Mutating a minibinder against a mobile element protein from Cyanophyceae

Target, the mobile element protein: MLIIDEADRLKPKTFADVRDIYDLGIAVVLVGTERLDTVIKKDEQVYNRFRACYSFGTLTGNSLIKVVEIWEKQVLCLPLPSNLAQKSMMQVIAQSTRGYIGLIDMILKEAAIRTLQKGNKKIDLNTLKEVAQEYK

Starting binder: QRRRSRYAGRNMYIWLSNYRNGNGKPMSLRDFVRMVARLHGVYDSFIDAIDSIEDDDDEEEALAFFLAVLLLSQ

Every structure here is a computed model of target and binder, and every binding outcome is a prediction rather than a measurement.

1. The predicted binding outcome for Ala62→Glu/Phe65→Leu, compared with the starting binder, is a wash. Both mutations lie in the binder's fourth helix. Glu62 adds a salt bridge to target Lys66, while Leu65 keeps the phenylalanine's contacts with target Phe56, Leu59, Lys66 and Val67 but loses Ile70. The effects may cancel, or both may be small. The starting binder remains the parent sequence, on which the next round builds.

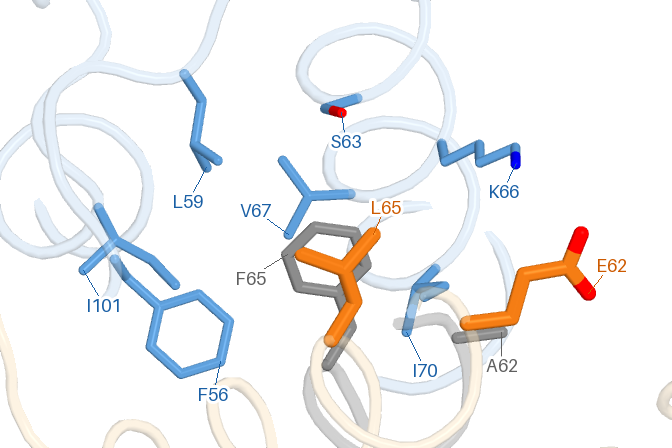
Phe65→Leu and Ala62→Glu, with old side chains gray, new ones orange, and target residues, including Phe56, Lys66 and Ile70, blue. In every panel, a dashed line is a polar contact in that particular model; a bond that most other predictions lack is treated as absent in the text.

2. The Tyr13→Lys/Gln74→Trp variant is predicted to bind about as well as the parent sequence. In the binder's strand, Lys13 retains the backbone hydrogen bond to target Gly32 and forms salt bridges with target Glu34 and Asp37. The binder's terminal Trp74 settles against target Ile3, but hydrogen bonds to target Arg49 and Arg51 are lost elsewhere. The new charge pairs come with no net benefit, and neither mutation is kept.

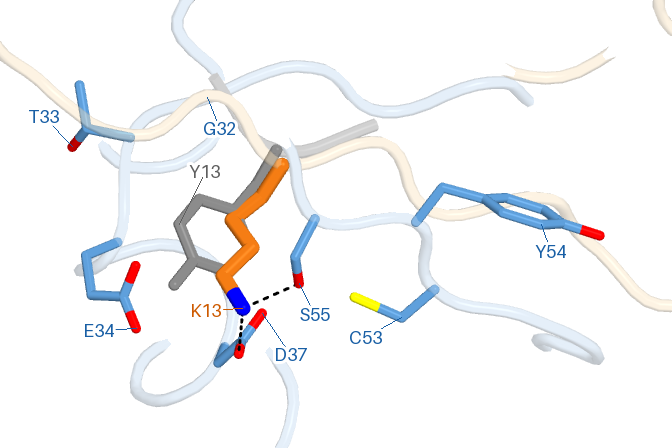
Tyr13→Lys beside target Gly32, Glu34 and Asp37.

3. Ile14→Ser/Ala62→Gln/Phe65→His/Gln74→Ser, compared with the parent sequence, is predicted to reduce affinity. Ser14 keeps the strand's backbone bond to target Tyr54 but loses the isoleucine's packing against Phe56. Of the target patch that Phe65 covers, His65 reaches only Val67, and binder Gln62 and Ser74 make no lasting contact. Lost hydrophobic packing is a likely cause, though no mutation is tested alone. The set is dropped.

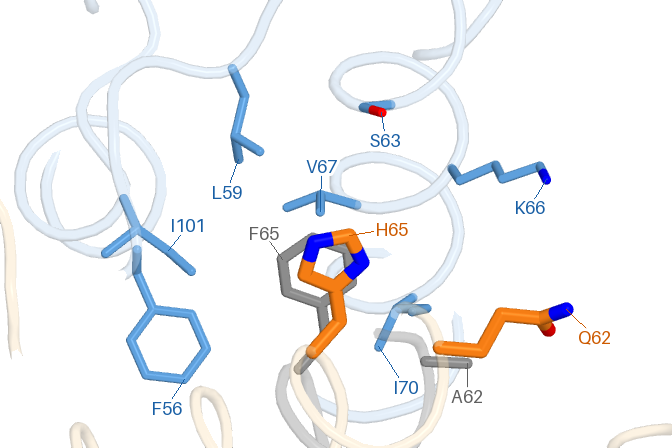
Phe65→His and Ala62→Gln near target Phe56, Val67 and Ile70.

4. Here's the takeaway for Leu16→Gln/Val69→Ile: predicted binding deteriorates. Gln16 preserves the strand's backbone bonds to target Arg51 and Ala52 but leaves Val29, a nonpolar partner probably better suited to leucine than to an amide. In the fourth helix, Ile69 stays on target Trp71 and trades Val75 for Ile70. Either change could be responsible, and the parent sequence stands.

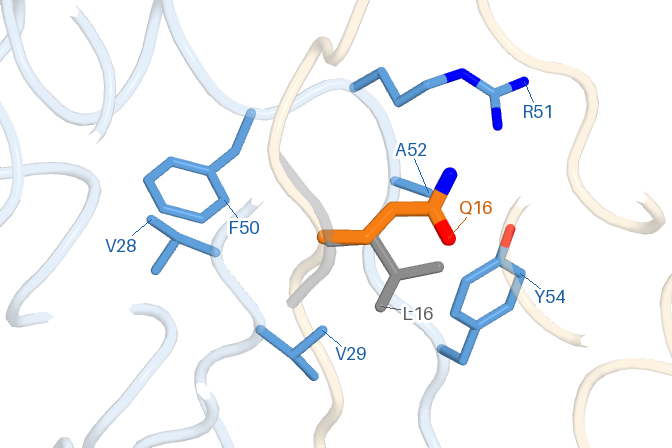
Leu16→Gln with target Val29, Arg51, Ala52 and Tyr54.

5. The computed outcome for Tyr7→Arg/Met27→Arg/Glu60→Lys/Phe65→Glu, against the parent sequence, is a large loss. In the first helix, Arg7 forms a salt bridge with target Asp5 but gives up the tyrosine's packing against Val31, Gly32 and Thr33 and its backbone bond to Gly102. Binder loop residue 27 loses its hydrogen bond to target Arg51, as does fourth-helix residue 60 to target Tyr54. Glu65 pairs with target Lys66 while leaving Phe56, Leu59 and Ile70. The new salt bridges apparently cannot repay these losses, and nothing is kept.

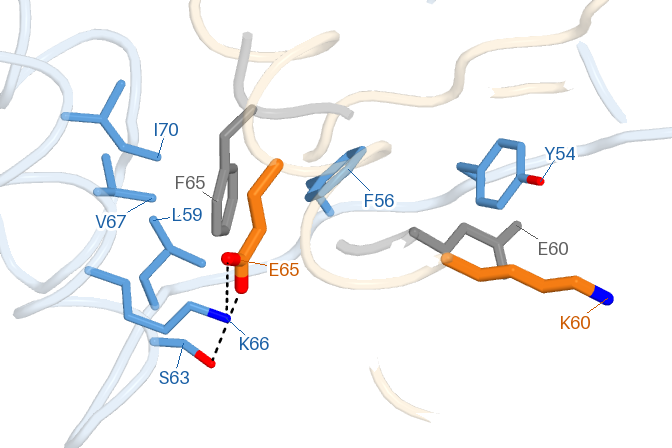
Phe65→Glu and Glu60→Lys near target Tyr54, Phe56 and Lys66.

6. For the Ser17→Ala/Leu72→Val variant, the modelled interface binds much as before. Ala17, in the strand, lacks the hydroxyl that bonds to target Val28, yet keeps the backbone pairing and its place against target Tyr22 and Phe50. The shorter Val72, in the fourth helix, loses target Trp71 but still meets Ile101 and Asp105. Both trims seem tolerated, and the parent sequence is unchanged.

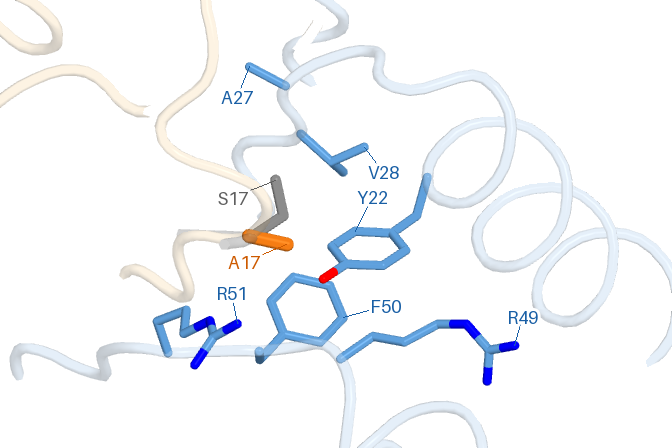
Ser17→Ala among target Tyr22, Val28 and Phe50.

7. Asn18→Leu/Tyr19→Leu is predicted to preserve the affinity of the parent sequence. In the loop after the strand, Leu18 cannot make the asparagine's side-chain hydrogen bonds to the backbone of target Asn48 and Arg49, but it rests against Tyr22, Arg49 and Arg51, and its backbone bonds to Tyr22. Leu19 only grazes target Ala27, where the tyrosine makes fuller contact. This loop appears to allow some variation. Neither mutation is adopted.

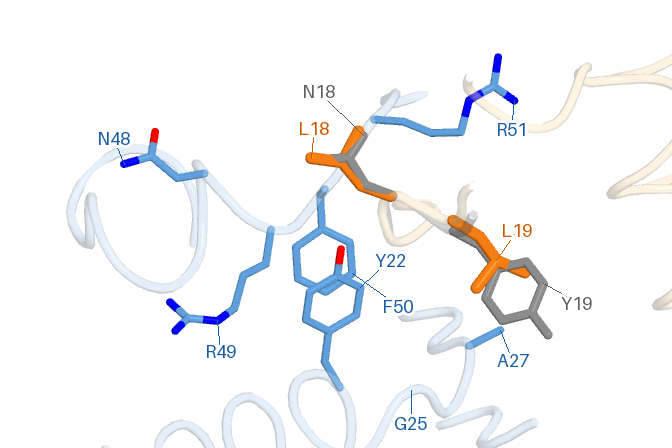
Asn18→Leu and Tyr19→Leu beside target Tyr22, Ala27 and Arg49.

8. The takeaway for Tyr13→Thr/Ala62→Lys is that predicted binding improves. Thr13 keeps the backbone bond to target Gly32 while shedding the ring's packing, and Lys62 merely brushes target Lys66 and Ile70, so their own contacts do not explain the gain. Nearby, binder Asn11 and Trp15 gain hydrogen bonds to target Glu34 and Asp37, respectively. Perhaps the compact, strand-favoring threonine lets its neighbors settle. Both mutations enter the parent sequence.

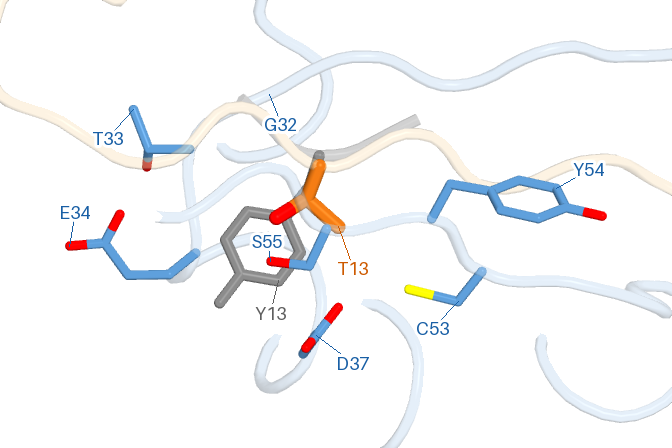
Tyr13→Thr beside target Gly32, Glu34 and Asp37.

9. With the updated parent sequence as the point of comparison, the predicted outcome for Arg4→Ser/Leu72→Phe is a gain. Ser4, in the first helix, keeps contact with target Met106 and adds a hydrogen bond to Asp105, while binder Arg3 gains a salt bridge to target Asp5. Phe72 meets target Trp71, Ile101 and Asp105 as leucine does, possibly filling the space more fully. The credit cannot be divided, and both mutations are carried forward.

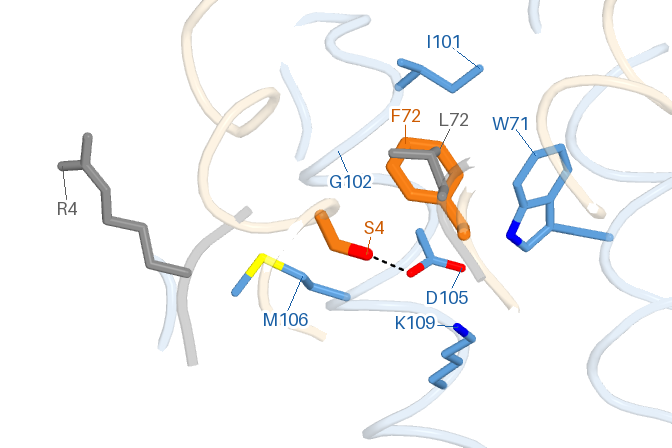
Leu72→Phe and Arg4→Ser with target Trp71, Ile101, Asp105 and Met106.

10. The Gly9→Tyr/Val69→Tyr variant is predicted to bind far worse than the parent sequence. Tyr9, in the loop before the strand, gains contact with target Arg98 and Leu103, and Tyr69 retains target Trp71 and Val75. However, the binder's first helix loses contacts, including the bond from Tyr7 to target Gly32. The loop may need glycine's flexibility, or position 69 may lack room for a ring. Both mutations are discarded.

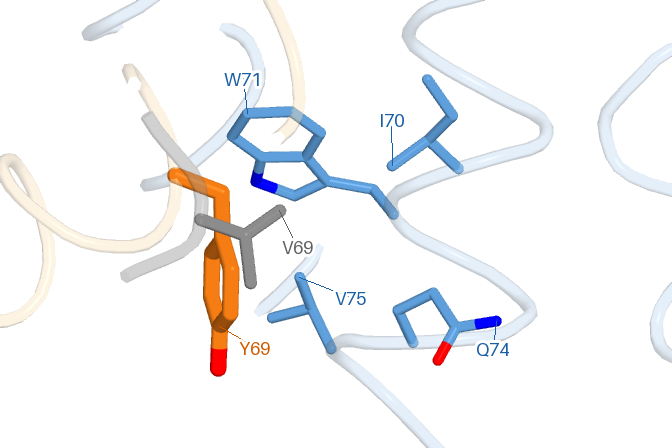
Val69→Tyr near target Ile70, Trp71, Gln74 and Val75.

11. Ser17→Thr/Val36→Met/Phe65→Ile/Ser73→Asn, compared with the parent sequence, is predicted to enhance affinity. Thr17 adds a methyl group while keeping the hydroxyl bond to target Val28, and Met36, in the second helix, meets target Met1 as valine does. Ile65 stays on its largely hydrophobic patch, exchanging target Leu59 for Trp71. At the end of the fourth helix, Asn73 hydrogen-bonds to target Lys109, where serine has no stable partner. Any of these may contribute, and all join the parent sequence.

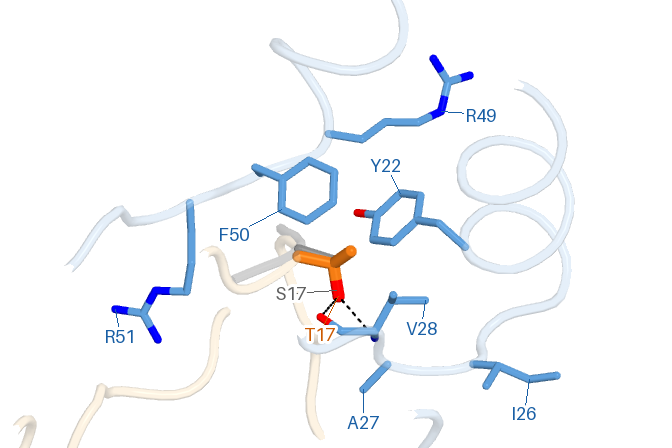
Ser17→Thr among target Tyr22, Val28 and Phe50.

12. Here's the takeaway for Arg3→Tyr/Tyr7→Asn/Gly9→Phe/Thr17→Ile: computed binding deteriorates sharply. Binder positions 3 and 7 disengage, giving up their bonds to target Asp5 and the tyrosine's hold on Val31, Gly32 and Gly102. Phe9 reaches target Leu103 but again replaces the loop glycine. Ile17 keeps its packing without the hydroxyl bond to target Val28. Since Ala17 is tolerated without that bond, the first helix and loop are likelier causes, though isoleucine's bulk may matter. The parent sequence stands.

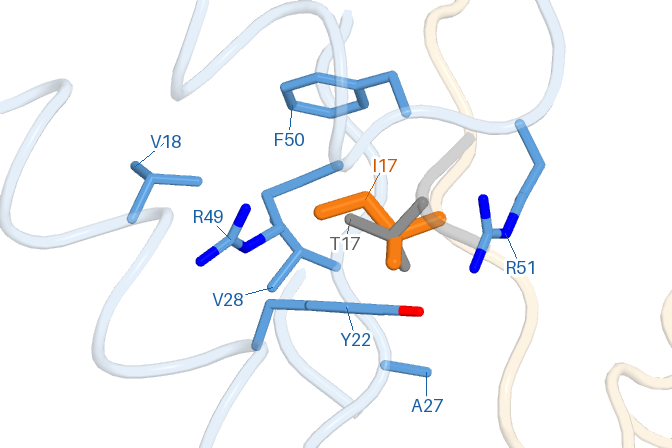
Thr17→Ile among target Tyr22, Val28 and Phe50.

13. The modelled binding outcome for Trp15→Phe/Leu16→Ile, relative to the parent sequence, is a wash. In the strand, Phe15 loses the indole's hydrogen bond to target Asp37 but still nestles among Leu36, Ile40, Tyr47 and Phe50. Ile16 loses target Tyr54 and the backbone bond to Ala52, yet keeps Val29, unlike glutamine in round 4. Retaining hydrophobic side chains seems sufficient here. Neither mutation is kept.

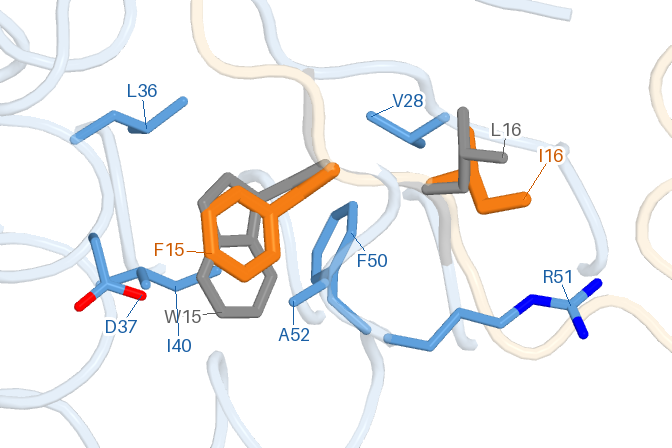
Trp15→Phe and Leu16→Ile near target Leu36, Ile40, Phe50 and Arg51.

14. For the Ala8→Asn/Tyr19→Trp variant, the interface is expected to bind worse. In the loop after the first helix, Asn8 touches target Leu103 as alanine does, but binder Tyr7 loses its backbone bond to target Gly102. Trp19 leaves target Ala27, and binder Asn18 loses a hydrogen bond to target Tyr22. Either mutation may be unsettling its neighbor, and the parent sequence is retained.

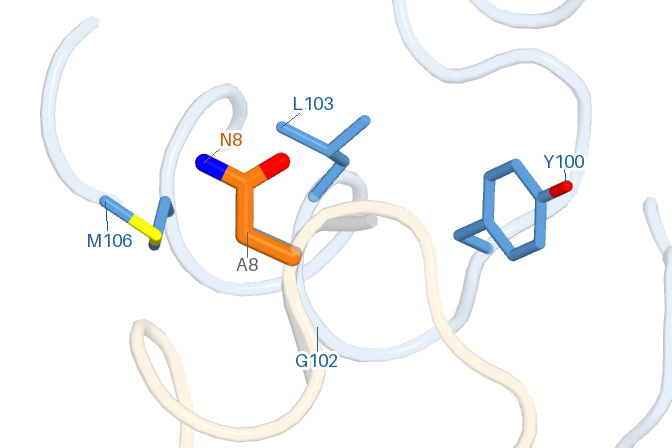
Ala8→Asn beside target Tyr100, Gly102 and Leu103.

15. Asn11→Ser/Trp15→Phe, compared with the parent sequence, is predicted to preserve affinity. Ser11, just before the strand, loses the hydrogen bond to target Glu34 and only skims the surface. Phe15 again occupies the tryptophan's hydrophobic site, and binder Thr13 gains a bond to the backbone of target Thr33, which may compensate. The pair is not carried forward.

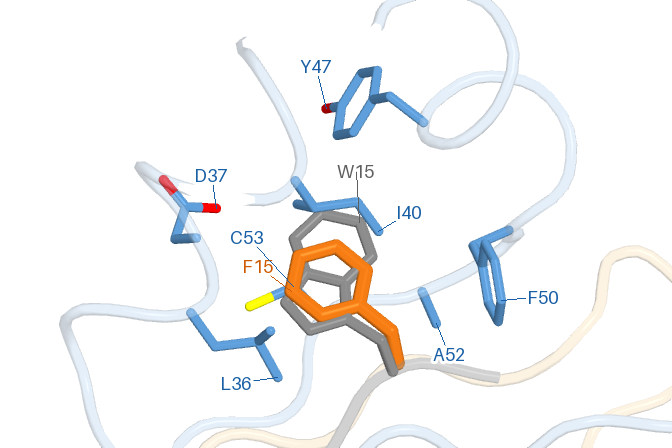
Trp15→Phe among target Leu36, Ile40, Tyr47 and Phe50.

16. The takeaway for Trp15→Phe/Leu39→Gln is that predicted binding holds steady. Phe15 keeps most of the tryptophan's packing, again without its hydrogen bond to target Asp37. In the second helix, polar Gln39 largely withdraws from target Met1, suggesting that the leucine's contact there contributes little. The parent sequence does not change.

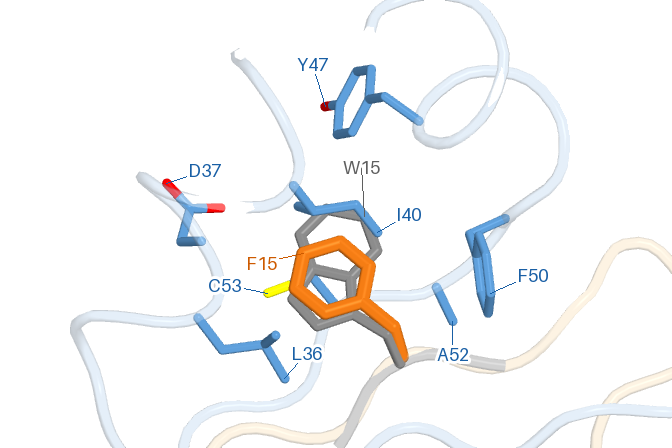
Trp15→Phe with target Asp37, Tyr47, Phe50 and Cys53.

The best design is the parent sequence established in round 11. It carries Arg4→Ser/Tyr13→Thr/Ser17→Thr/Val36→Met/Ala62→Lys/Phe65→Ile/Leu72→Phe/Ser73→Asn, has a confidently modelled interface, and is predicted to bind far better than the starting binder.

Final binder: QRRSSRYAGRNMTIWLTNYRNGNGKPMSLRDFVRMMARLHGVYDSFIDAIDSIEDDDDEEEKLAIFLAVLLFNQ

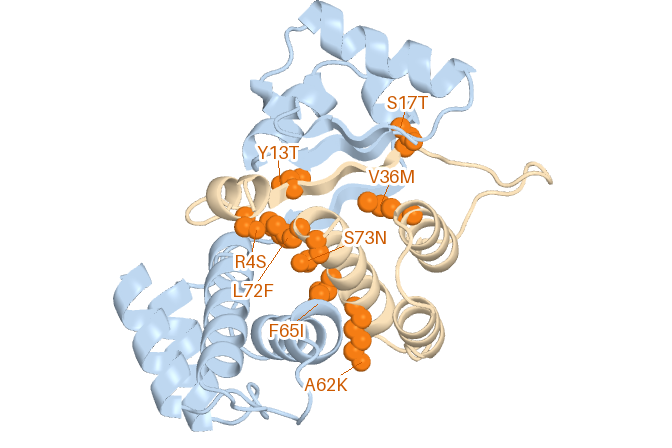
The whole final complex, with the target pale blue, the binder pale orange, and side chains that differ from the start as orange spheres.

The predictions favor a binder whose strand, residues 12 to 17, pairs with the target's backbone while the first and fourth helices add packing. Because mutations come in groups, preferences at single positions remain inferences. Along the strand, the models favor threonine at 13, hydrophobic side chains at 14 and 16 for target Phe56 and Val29, tryptophan or phenylalanine at 15, and a small residue such as threonine at 17.

In and after the first helix, they favor Arg3 and Tyr7 facing target Asp5, Ser4 bonding to target Asp105, and small residues at 8 and 9. In the fourth helix, they favor a nonpolar residue such as isoleucine at 65, valine at 69 and phenylalanine at 72, all around target Trp71, with Asn73 reaching target Lys109.

The predictions argue against replacing binder Tyr7, placing polar side chains at 14, 16 or 65, and adding bulk at 8, 9, 19 or 69. They also give no support to trading hydrophobic packing for a salt bridge.